# Editing a minibinder against a Spirurina BUB1 N-terminal domain-containing protein

The starting design is a helical minibinder of 86 residues, set against a BUB1 N-terminal domain-containing protein from Spirurina, possibly a single domain of it.

Target sequence: MVVGFFESLPPFVKTLPETKQLDYVLNQLKWMENNFDDDENNHRLRKAAMETVLRYSVESNPFYNDERLLYVFCIVGKLSRTMGMKLVMEELHNRKQFYELAEFYVKWAEIFAEERNKERFNEIWSKAVKANAKPISRVDEAFR

Starting design: NDEEEEYYDFVKFIRVFASKKPPDRKKLAERIRDFSKEEQKSILEVAKDYYEELKNSEDAESPTTKAYLRVLEYLKNLFEEILKEQ

Structure prediction before any mutation:
């Protein structure tokens, strides 16, 4: 029998403050990421990450722009063959989720840095500056 | 199967994340063209299946479901357009 990721969480998790629930979820996803490297477990990790981003990506959610949620989107992008990191980042930017978060642009630019694509890397830097992304020190560090 | 679940995840992502603001058509089309023609057909069928599921659901009249239906119709039409080009 297959149960959803959130259904499988221990009952005590629901009793935690909301930010601690997100911490728990993130730690579980990170544990799966670090302790398994086979197709079945990567499939389960992808599905758990996808369920997580769908649950938290509602504009009224206090964690909508939280860096912890951004990490989970990166898991989705890395493990999904059909979406990929580029599509995930493009759609997040289009809907202005994480729009003022420096780390969003840093993670996005890393894709193009790994490809040695200076043109697209500089485009992301320009977007971060235009958005006045914070903290500015993170932008300056990543794009120097 | 895992490939079919990848297709459902793609459609589910677009449906949810683009429901309030349309996707960049050029960039989405570029992504779709990267799929093989057979994959494009498979994802199109998933989008059609989701559309019918939501249209026939108890929540069909909710503003959220209507937004999802608009995105799914947009996605269906874009896939059909691209398939005709090839």
């Amino acid at each position: 029998m297959v149960v959803g990721f959130f259904e499988s969480l221990p009952p005590f998790v629901k009793t935690l403050p909301e930010t601690k629930q997100l911490d728990y979820v993130l730690n579980q996803l990170k544990w799966m990421e670090n302790n398994f490297d086979d197709d079945e477990n990567n499939h389960r990790l992808r599905k758990a990450a996808m369920e997580t981003v769908l649950r938290y990506s509602v504009e009224s959610n206090p964690f909508y722009n939280d860096e912890r949620l951004l990490y989970v989107f990166c898991i989705v992008g890395k493990l999904s063959r059909t979406m990929g990191m580029k599509l995930v980042m493009e759609e997040l930017h289009n809907r202005k989720q994480f729009y003022e978060l420096a780390e969003f642009y840093v993670k996005w630019a890393e894709i193009f840095a790994e490809e040695r694509n200076k043109e697209r890397f500089n485009e992301i830097w320009s977007k971060a500056v235009k958005a006045n992304a914070k903290p500015i020190s993170r932008v300056d560090e990543a794009f120097r | 199967n895992d490939e079919e679940e990848e297709y459902y995840d793609f459609v589910k992502f677009i449906r949810v994340f683009a429901s309030k603001k349309p996707p960049d058509r050029k960039k989405l089309a570029e992504r779709i063209r990267d799929f093989s023609k057979e994959e494009q057909k498979s994802i199109l069928e998933v989008a059609k299946d989701y559309y019918e599921e939501l249209k026939n659901s108890e929540d069909a009249e909710s503003p959220t479901t209507k937004a999802y239906l608009r995105v799914l119709e947009y996605l269906k039409n874009l896939f059909e357009e691209i398939l005709k080009e090839q």

All structures and outcomes here are computed rather than measured, so real binding may differ.

The binder lays its first helix along the target. At one end, its Asp2, Glu6 and Asp9 form salt bridges with target Arg46. In the middle, its Phe10 rests on target Thr82 and Leu87, and its Phe13 sits among target Met50, Phe73, Met83 and Val88. Farther along, its Phe17 meets target Phe73 and Arg95, and the following loop reaches target Asn94.

Each variant edits the template, meaning the best binder design so far.

## Phe17 to Glu, Lys20 to Ile

Glutamate in place of Phe17, with isoleucine in place of Lys20, is strongly disfavored by the calculation. The original ring lies against target Ser57, Phe73 and Arg95. Glutamate forms a salt bridge with that arginine, but leaves the other two and approaches the like charge of target Glu91. In the loop, Ile20 gives up the salt bridge to target Glu59. The new charge pair probably cannot repay the lost packing.

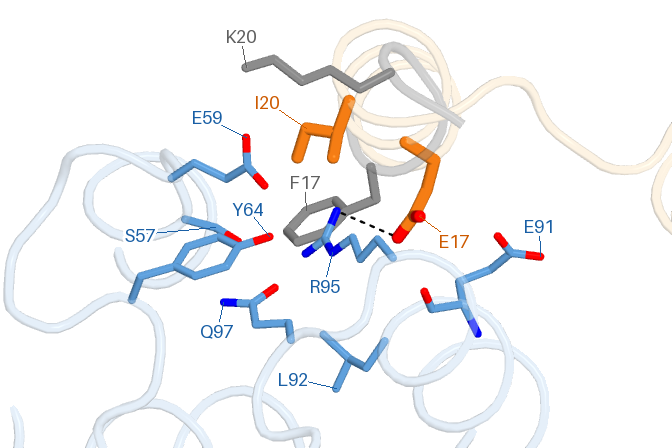
Glu17 and Ile20 near target Glu59, Glu91 and Arg95, with old side chains gray, new ones orange and target residues blue. Only one of the repeated predictions is pictured each time, with dashes for its possible hydrogen bonds; the text follows the consensus of the predictions, so the two can differ.

## Glu6 to Gln, Lys20 to Gln

With glutamine in place of both Glu6 and Lys20, the variant scores about level with the template, which stays. Gln6 keeps hydrogen bonds to the target loop at Arg81 and Thr82, but loses the one to target Ser80 and the salt bridge to target Arg46. Gln20 no longer pairs with target Glu59. Neither salt bridge appears essential.

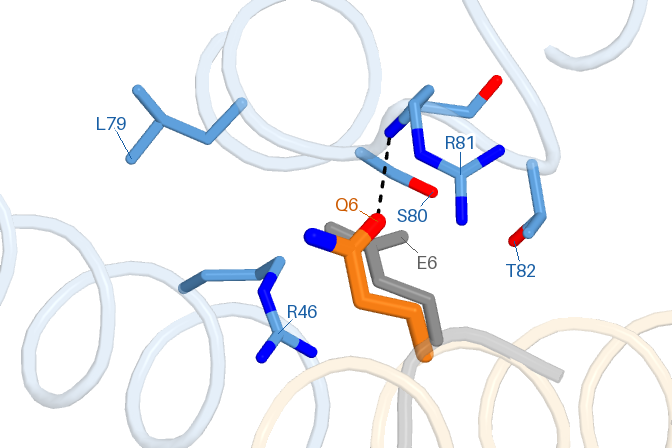
Glutamine in place of Glu6, beside target Arg46, Arg81 and Thr82.

## Phe13 to Leu, Lys27 to Tyr

Leucine in place of Phe13 and tyrosine in place of Lys27 are predicted to destabilize the complex greatly. Leucine still touches target Met50 and Met83 but falls short of target Phe73, Val88 and Glu91, suggesting an underfilled pocket. On the second helix, Tyr27 leans on target Glu90 without lysine's salt bridge, which may also contribute.

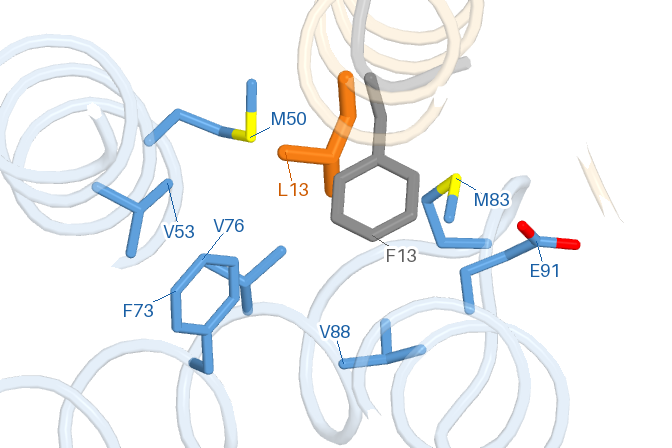
Leucine in place of Phe13, among target Met50, Phe73, Met83 and Val88.

## Glu6 to Lys, Asp9 to Ser

A variant with lysine in place of Glu6 and serine in place of Asp9 scores far below the template. Both original acids pair with target Arg46. The variant cannot be placed reliably, so its contacts are unknown, but removing both acids and adding a positive charge beside arginine plausibly turns attraction into repulsion.

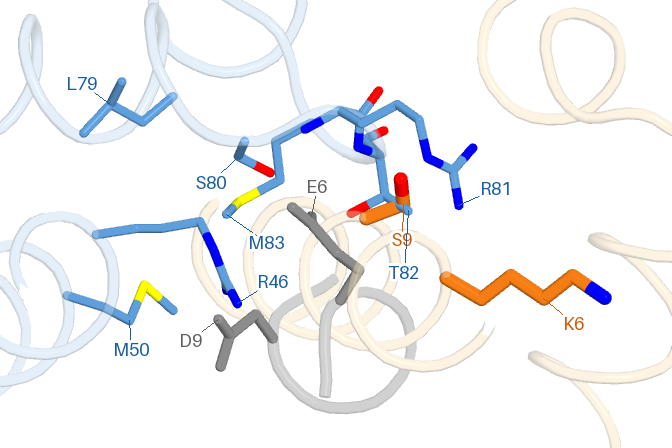
Lys6 and Ser9 overlaid on the template's pose, near target Arg46 and Met50.

## Pro23 to Leu, Leu28 to Phe

The modelled interface deteriorates sharply with leucine in place of Pro23 and phenylalanine in place of Leu28. The loop proline only grazes target Glu91 and Asn94, and Leu28 on the second helix has no consistent target partner. No dependable pose emerges, and the old contacts do not explain why; the binder's own fold may be disturbed.

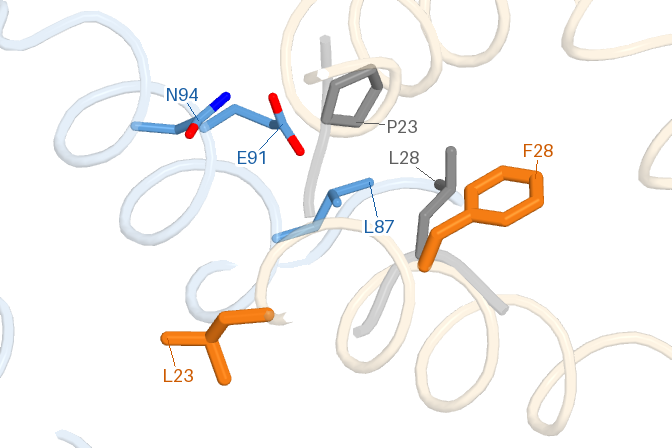
Leu23 and Phe28 overlaid on the template's pose, with target Leu87, Glu91 and Asn94.

## Phe13 to Ile, Ile14 to Ala

With isoleucine in place of Phe13 and alanine in place of Ile14, the design is predicted to bind far worse. Its placement becomes uncertain. Phe13 fills the central pocket while Ile14 only brushes target Leu87, so losing the ring is the likelier cause, though the edits are not separated.

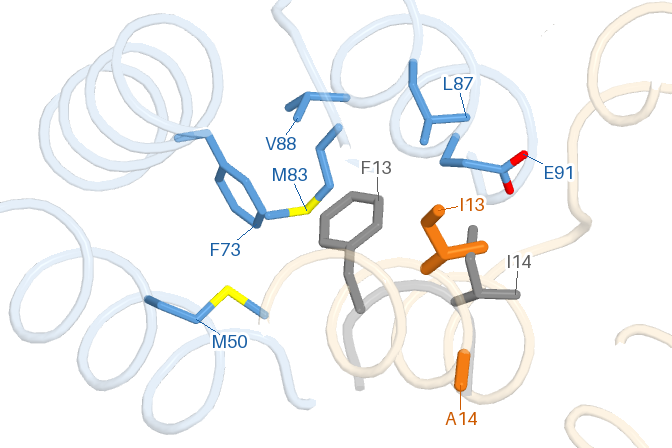
Ile13 and Ala14 overlaid on the template's pose, near target Met50, Phe73 and Leu87.

## Glu5 to Asp, Phe17 to Met

Aspartate in place of Glu5, with methionine in place of Phe17, is favored by the calculation. The shorter Asp5 keeps the hydrogen bond to target His43 but drops the salt bridge to target Lys47. Met17 preserves contact with target Phe73 and Arg95 and trades target Ser57 for Glu91. Its flexible, nonpolar chain may fit more comfortably than a rigid ring, although either edit could supply the gain. Both enter the template.

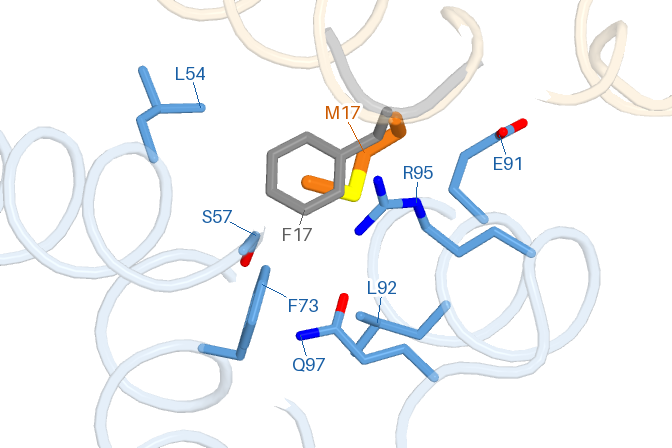
Methionine in place of Phe17, among target Ser57, Phe73, Glu91 and Arg95.

## Asp9 to Asn, Phe35 to Glu

The calculation heavily disfavors asparagine in place of Asp9 together with glutamate in place of Phe35. In the template, Asp9 bridges target Arg46 and Lys47, and Phe35, in a loop, covers target Thr82. The variant has no trustworthy pose. Neutralizing the acid or charging a packing position could each be responsible.

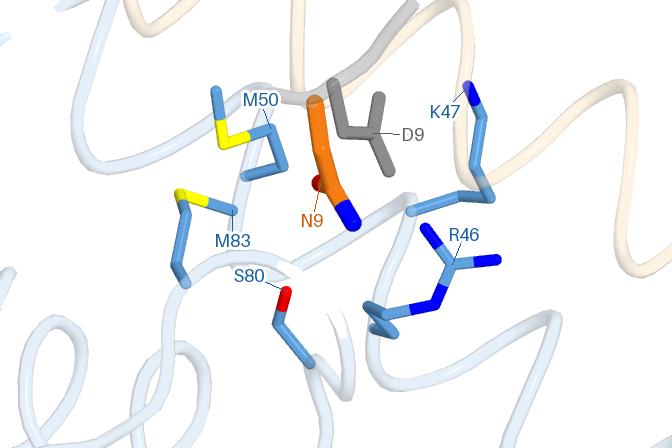
Asn9 overlaid on the template's pose, near target Arg46, Lys47 and Met50.

## Lys21 to Asn, Lys27 to Arg

Asparagine in place of Lys21 and arginine in place of Lys27 leave predicted binding essentially unchanged, and neither is kept. Asn21 retains the hydrogen bond to the backbone of target Asn94. Arg27, like lysine, pairs with target Glu90 while lying near the positive target Arg120. Preserving these interactions probably explains the tie.

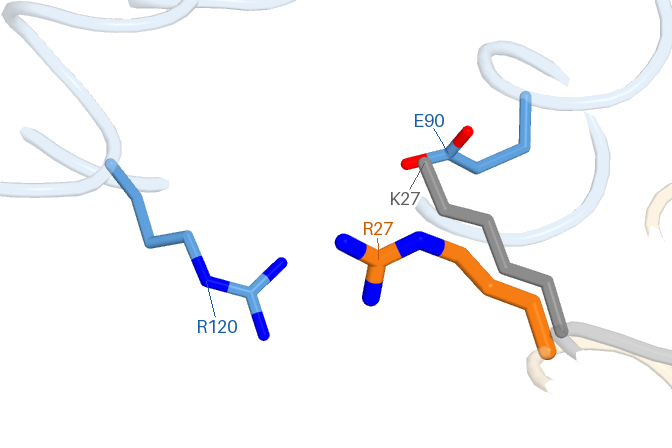
Arginine in place of Lys27, beside target Glu90 and Arg120.

## Phe13 to Glu, Lys21 to Gln

Glutamate in place of Phe13, with glutamine in place of Lys21, is predicted to destabilize the complex severely. The binder finds no clear placement. Since position 21 has already tolerated an amide beside target Asn94, suspicion falls on Glu13: burying a charge in a nonpolar pocket is generally costly.

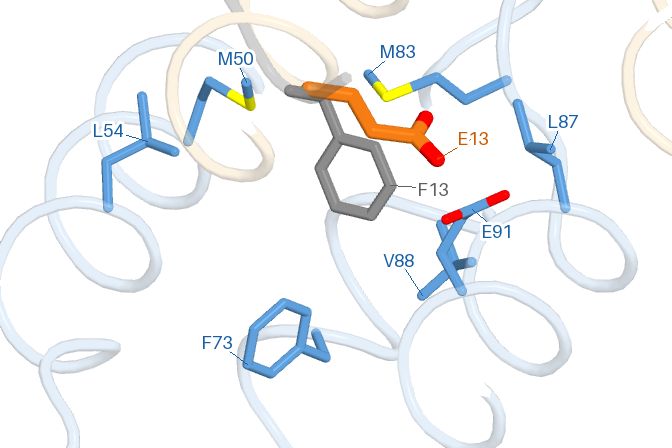
Glu13 overlaid on the template's pose, among target Met50, Phe73, Met83 and Glu91.

## Met17 to Glu, Pro22 to Thr

With glutamate in place of Met17 and threonine in place of Pro22, the variant falls far below the template in the calculation. Its contacts cannot be read with confidence. Glutamate again seems ill suited beside target Phe73 and Glu91, and removing proline may loosen the loop whose backbone bonds to target Asn94.

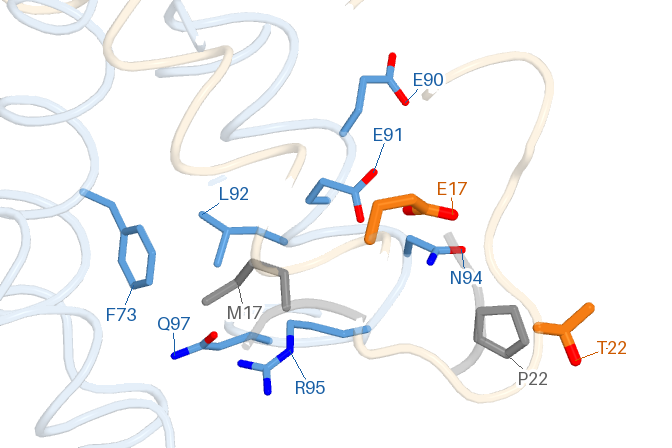
Glu17 and Thr22 overlaid on the template's pose, near target Phe73, Glu91 and Asn94.

## Lys12 to Glu, Phe35 to Met

The modelled interface improves with glutamate in place of Lys12 and methionine in place of Phe35. On the first helix, Glu12 keeps lysine's contact with target Leu54 while removing a positive charge near target Lys47. Met35 covers target Thr82 as the ring does. Elsewhere, binder Phe10 gains target Met83 and binder Lys21 adds hydrogen bonding to target Asn94, while binder Met17 leaves target Glu91. Relief of repulsion is a plausible reason, though not isolated. Both edits are carried forward.

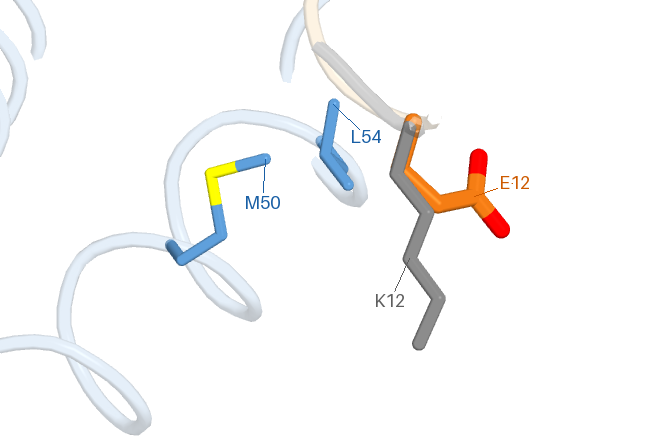
Glutamate in place of Lys12, near target Met50 and Leu54.

## Phe10 to Met, Asp24 to Ser

Methionine in place of Phe10 and serine in place of Asp24 give a design predicted to bind much worse. No reliable pose results. Phe10 spans target Thr82, Met83 and Leu87, whereas Asp24 in the loop hardly reaches target Glu91. The flat ring may be needed here, though an effect on the loop remains possible.

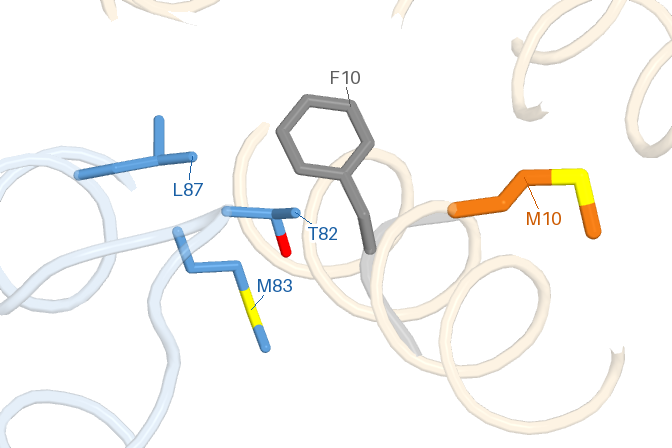
Met10 overlaid on the template's pose, against target Thr82, Met83 and Leu87.

## Glu6 to Tyr, Phe10 to Glu

Tyrosine in place of Glu6, with glutamate in place of Phe10, scores far below the template. The binder shifts, and Glu10 takes over Glu6's interactions with target Arg46, Ser80, Arg81 and Thr82, while Tyr6 reaches target His43. Position 10 loses target Met83 and Leu87, and binder Asp9 ends up near the negative target Glu51. The new polar contacts apparently do not compensate.

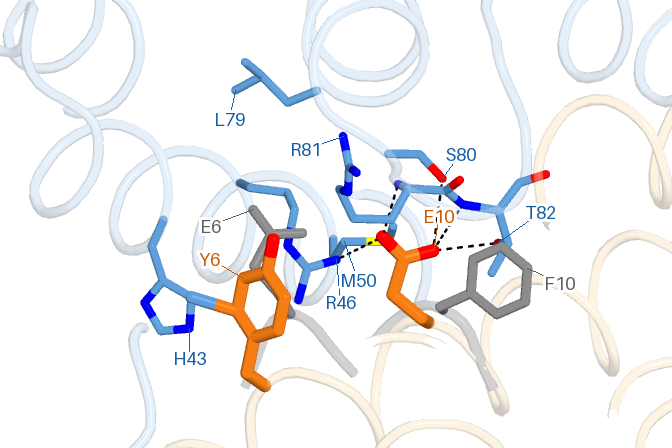
Tyr6 and Glu10 near target His43, Arg46 and Thr82, with the old binder overlaid on the new pose.

## Glu3 to Leu, Phe13 to Leu

Leucine in place of both Glu3 and Phe13 is strongly disfavored by the calculation. Position 3 only skims target Arg81 before and after. Leu13 again loses target Phe73, Val88 and Glu91, and binder Met17 also slips off that phenylalanine. The same loss with a different companion edit strengthens the inference that leucine cannot fill this pocket.

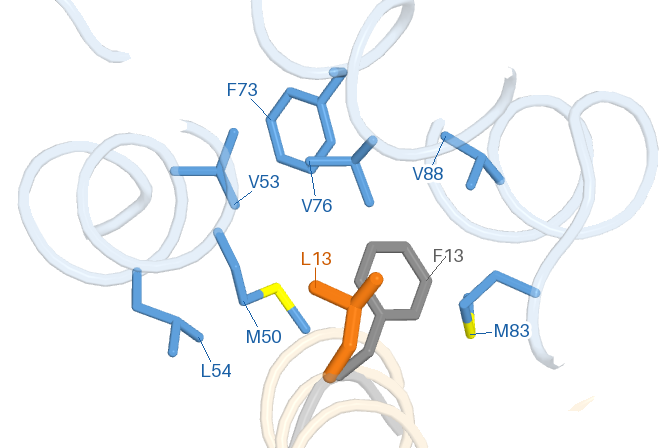
Leucine in place of Phe13, among target Met50, Phe73, Met83 and Val88.

## Met17 to Leu, Lys20 to Gln

With leucine in place of Met17 and glutamine in place of Lys20, the modelled interface deteriorates greatly. Leu17 keeps target Arg95 but loses target Ser57 and Phe73, and Gln20 forfeits the salt bridge to target Glu59. The pose shifts, costing binder Lys21 hydrogen bonds to target Asn94. Because Gln20 is tolerated in an earlier variant, leucine's shorter, branched shape is the likelier cause.

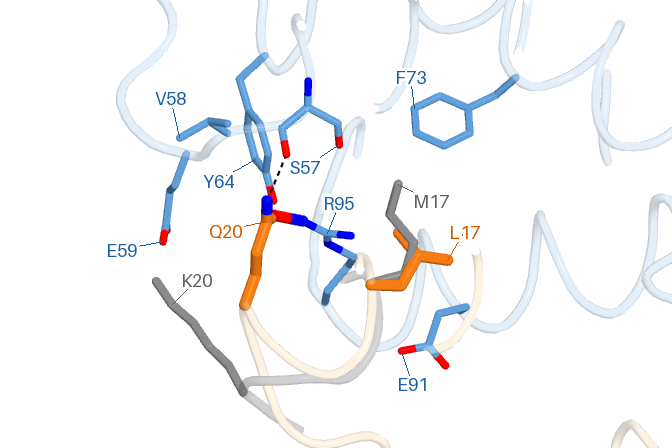
Leu17 and Gln20 near target Ser57, Glu59, Phe73 and Arg95.

## The final design and what the target wants

The best design has aspartate in place of Glu5, glutamate in place of Lys12, and methionine in place of both Phe17 and Phe35. It is predicted to bind far better than the start, with a confidently modelled interface.

Final design: NDEEDEYYDFVEFIRVMASKKPPDRKKLAERIRDMSKEEQKSILEVAKDYYEELKNSEDAESPTTKAYLRVLEYLKNLFEEILKEQ

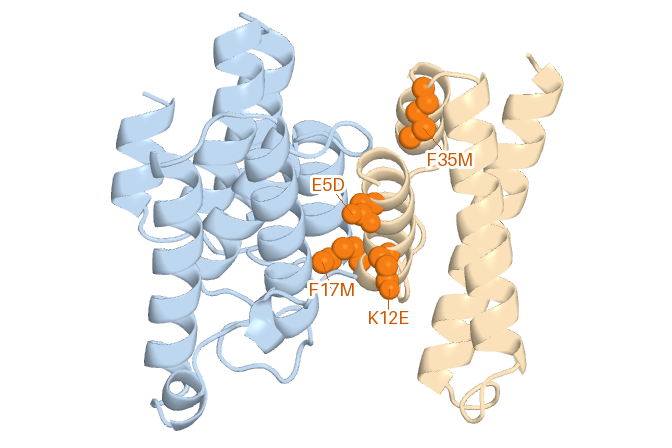
The final complex, with the target pale blue, the binder pale orange and the changed side chains as orange spheres.

The predictions favor a helix with a nonpolar ridge at binder positions 10, 13 and 17, although paired edits make each assignment an inference. Phenylalanine suits position 10, over target Met83 and Leu87, and position 13, in the pocket lined by target Met50, Phe73, Met83 and Val88. Position 17 calls for a nonpolar side chain that reaches target Phe73, as methionine and phenylalanine do.

Around this ridge, the predictions favor acidic binder residues toward target Arg46 and Lys47, including Asp9 and Glu12, and a nonpolar position 35 over target Thr82. Conservative polar edits are tolerated at binder positions 6, 20, 21 and 27. The calculation disfavors variants that charge the ridge, put leucine at 13 or 17, place lysine at 6, or replace the loop prolines at 22 and 23.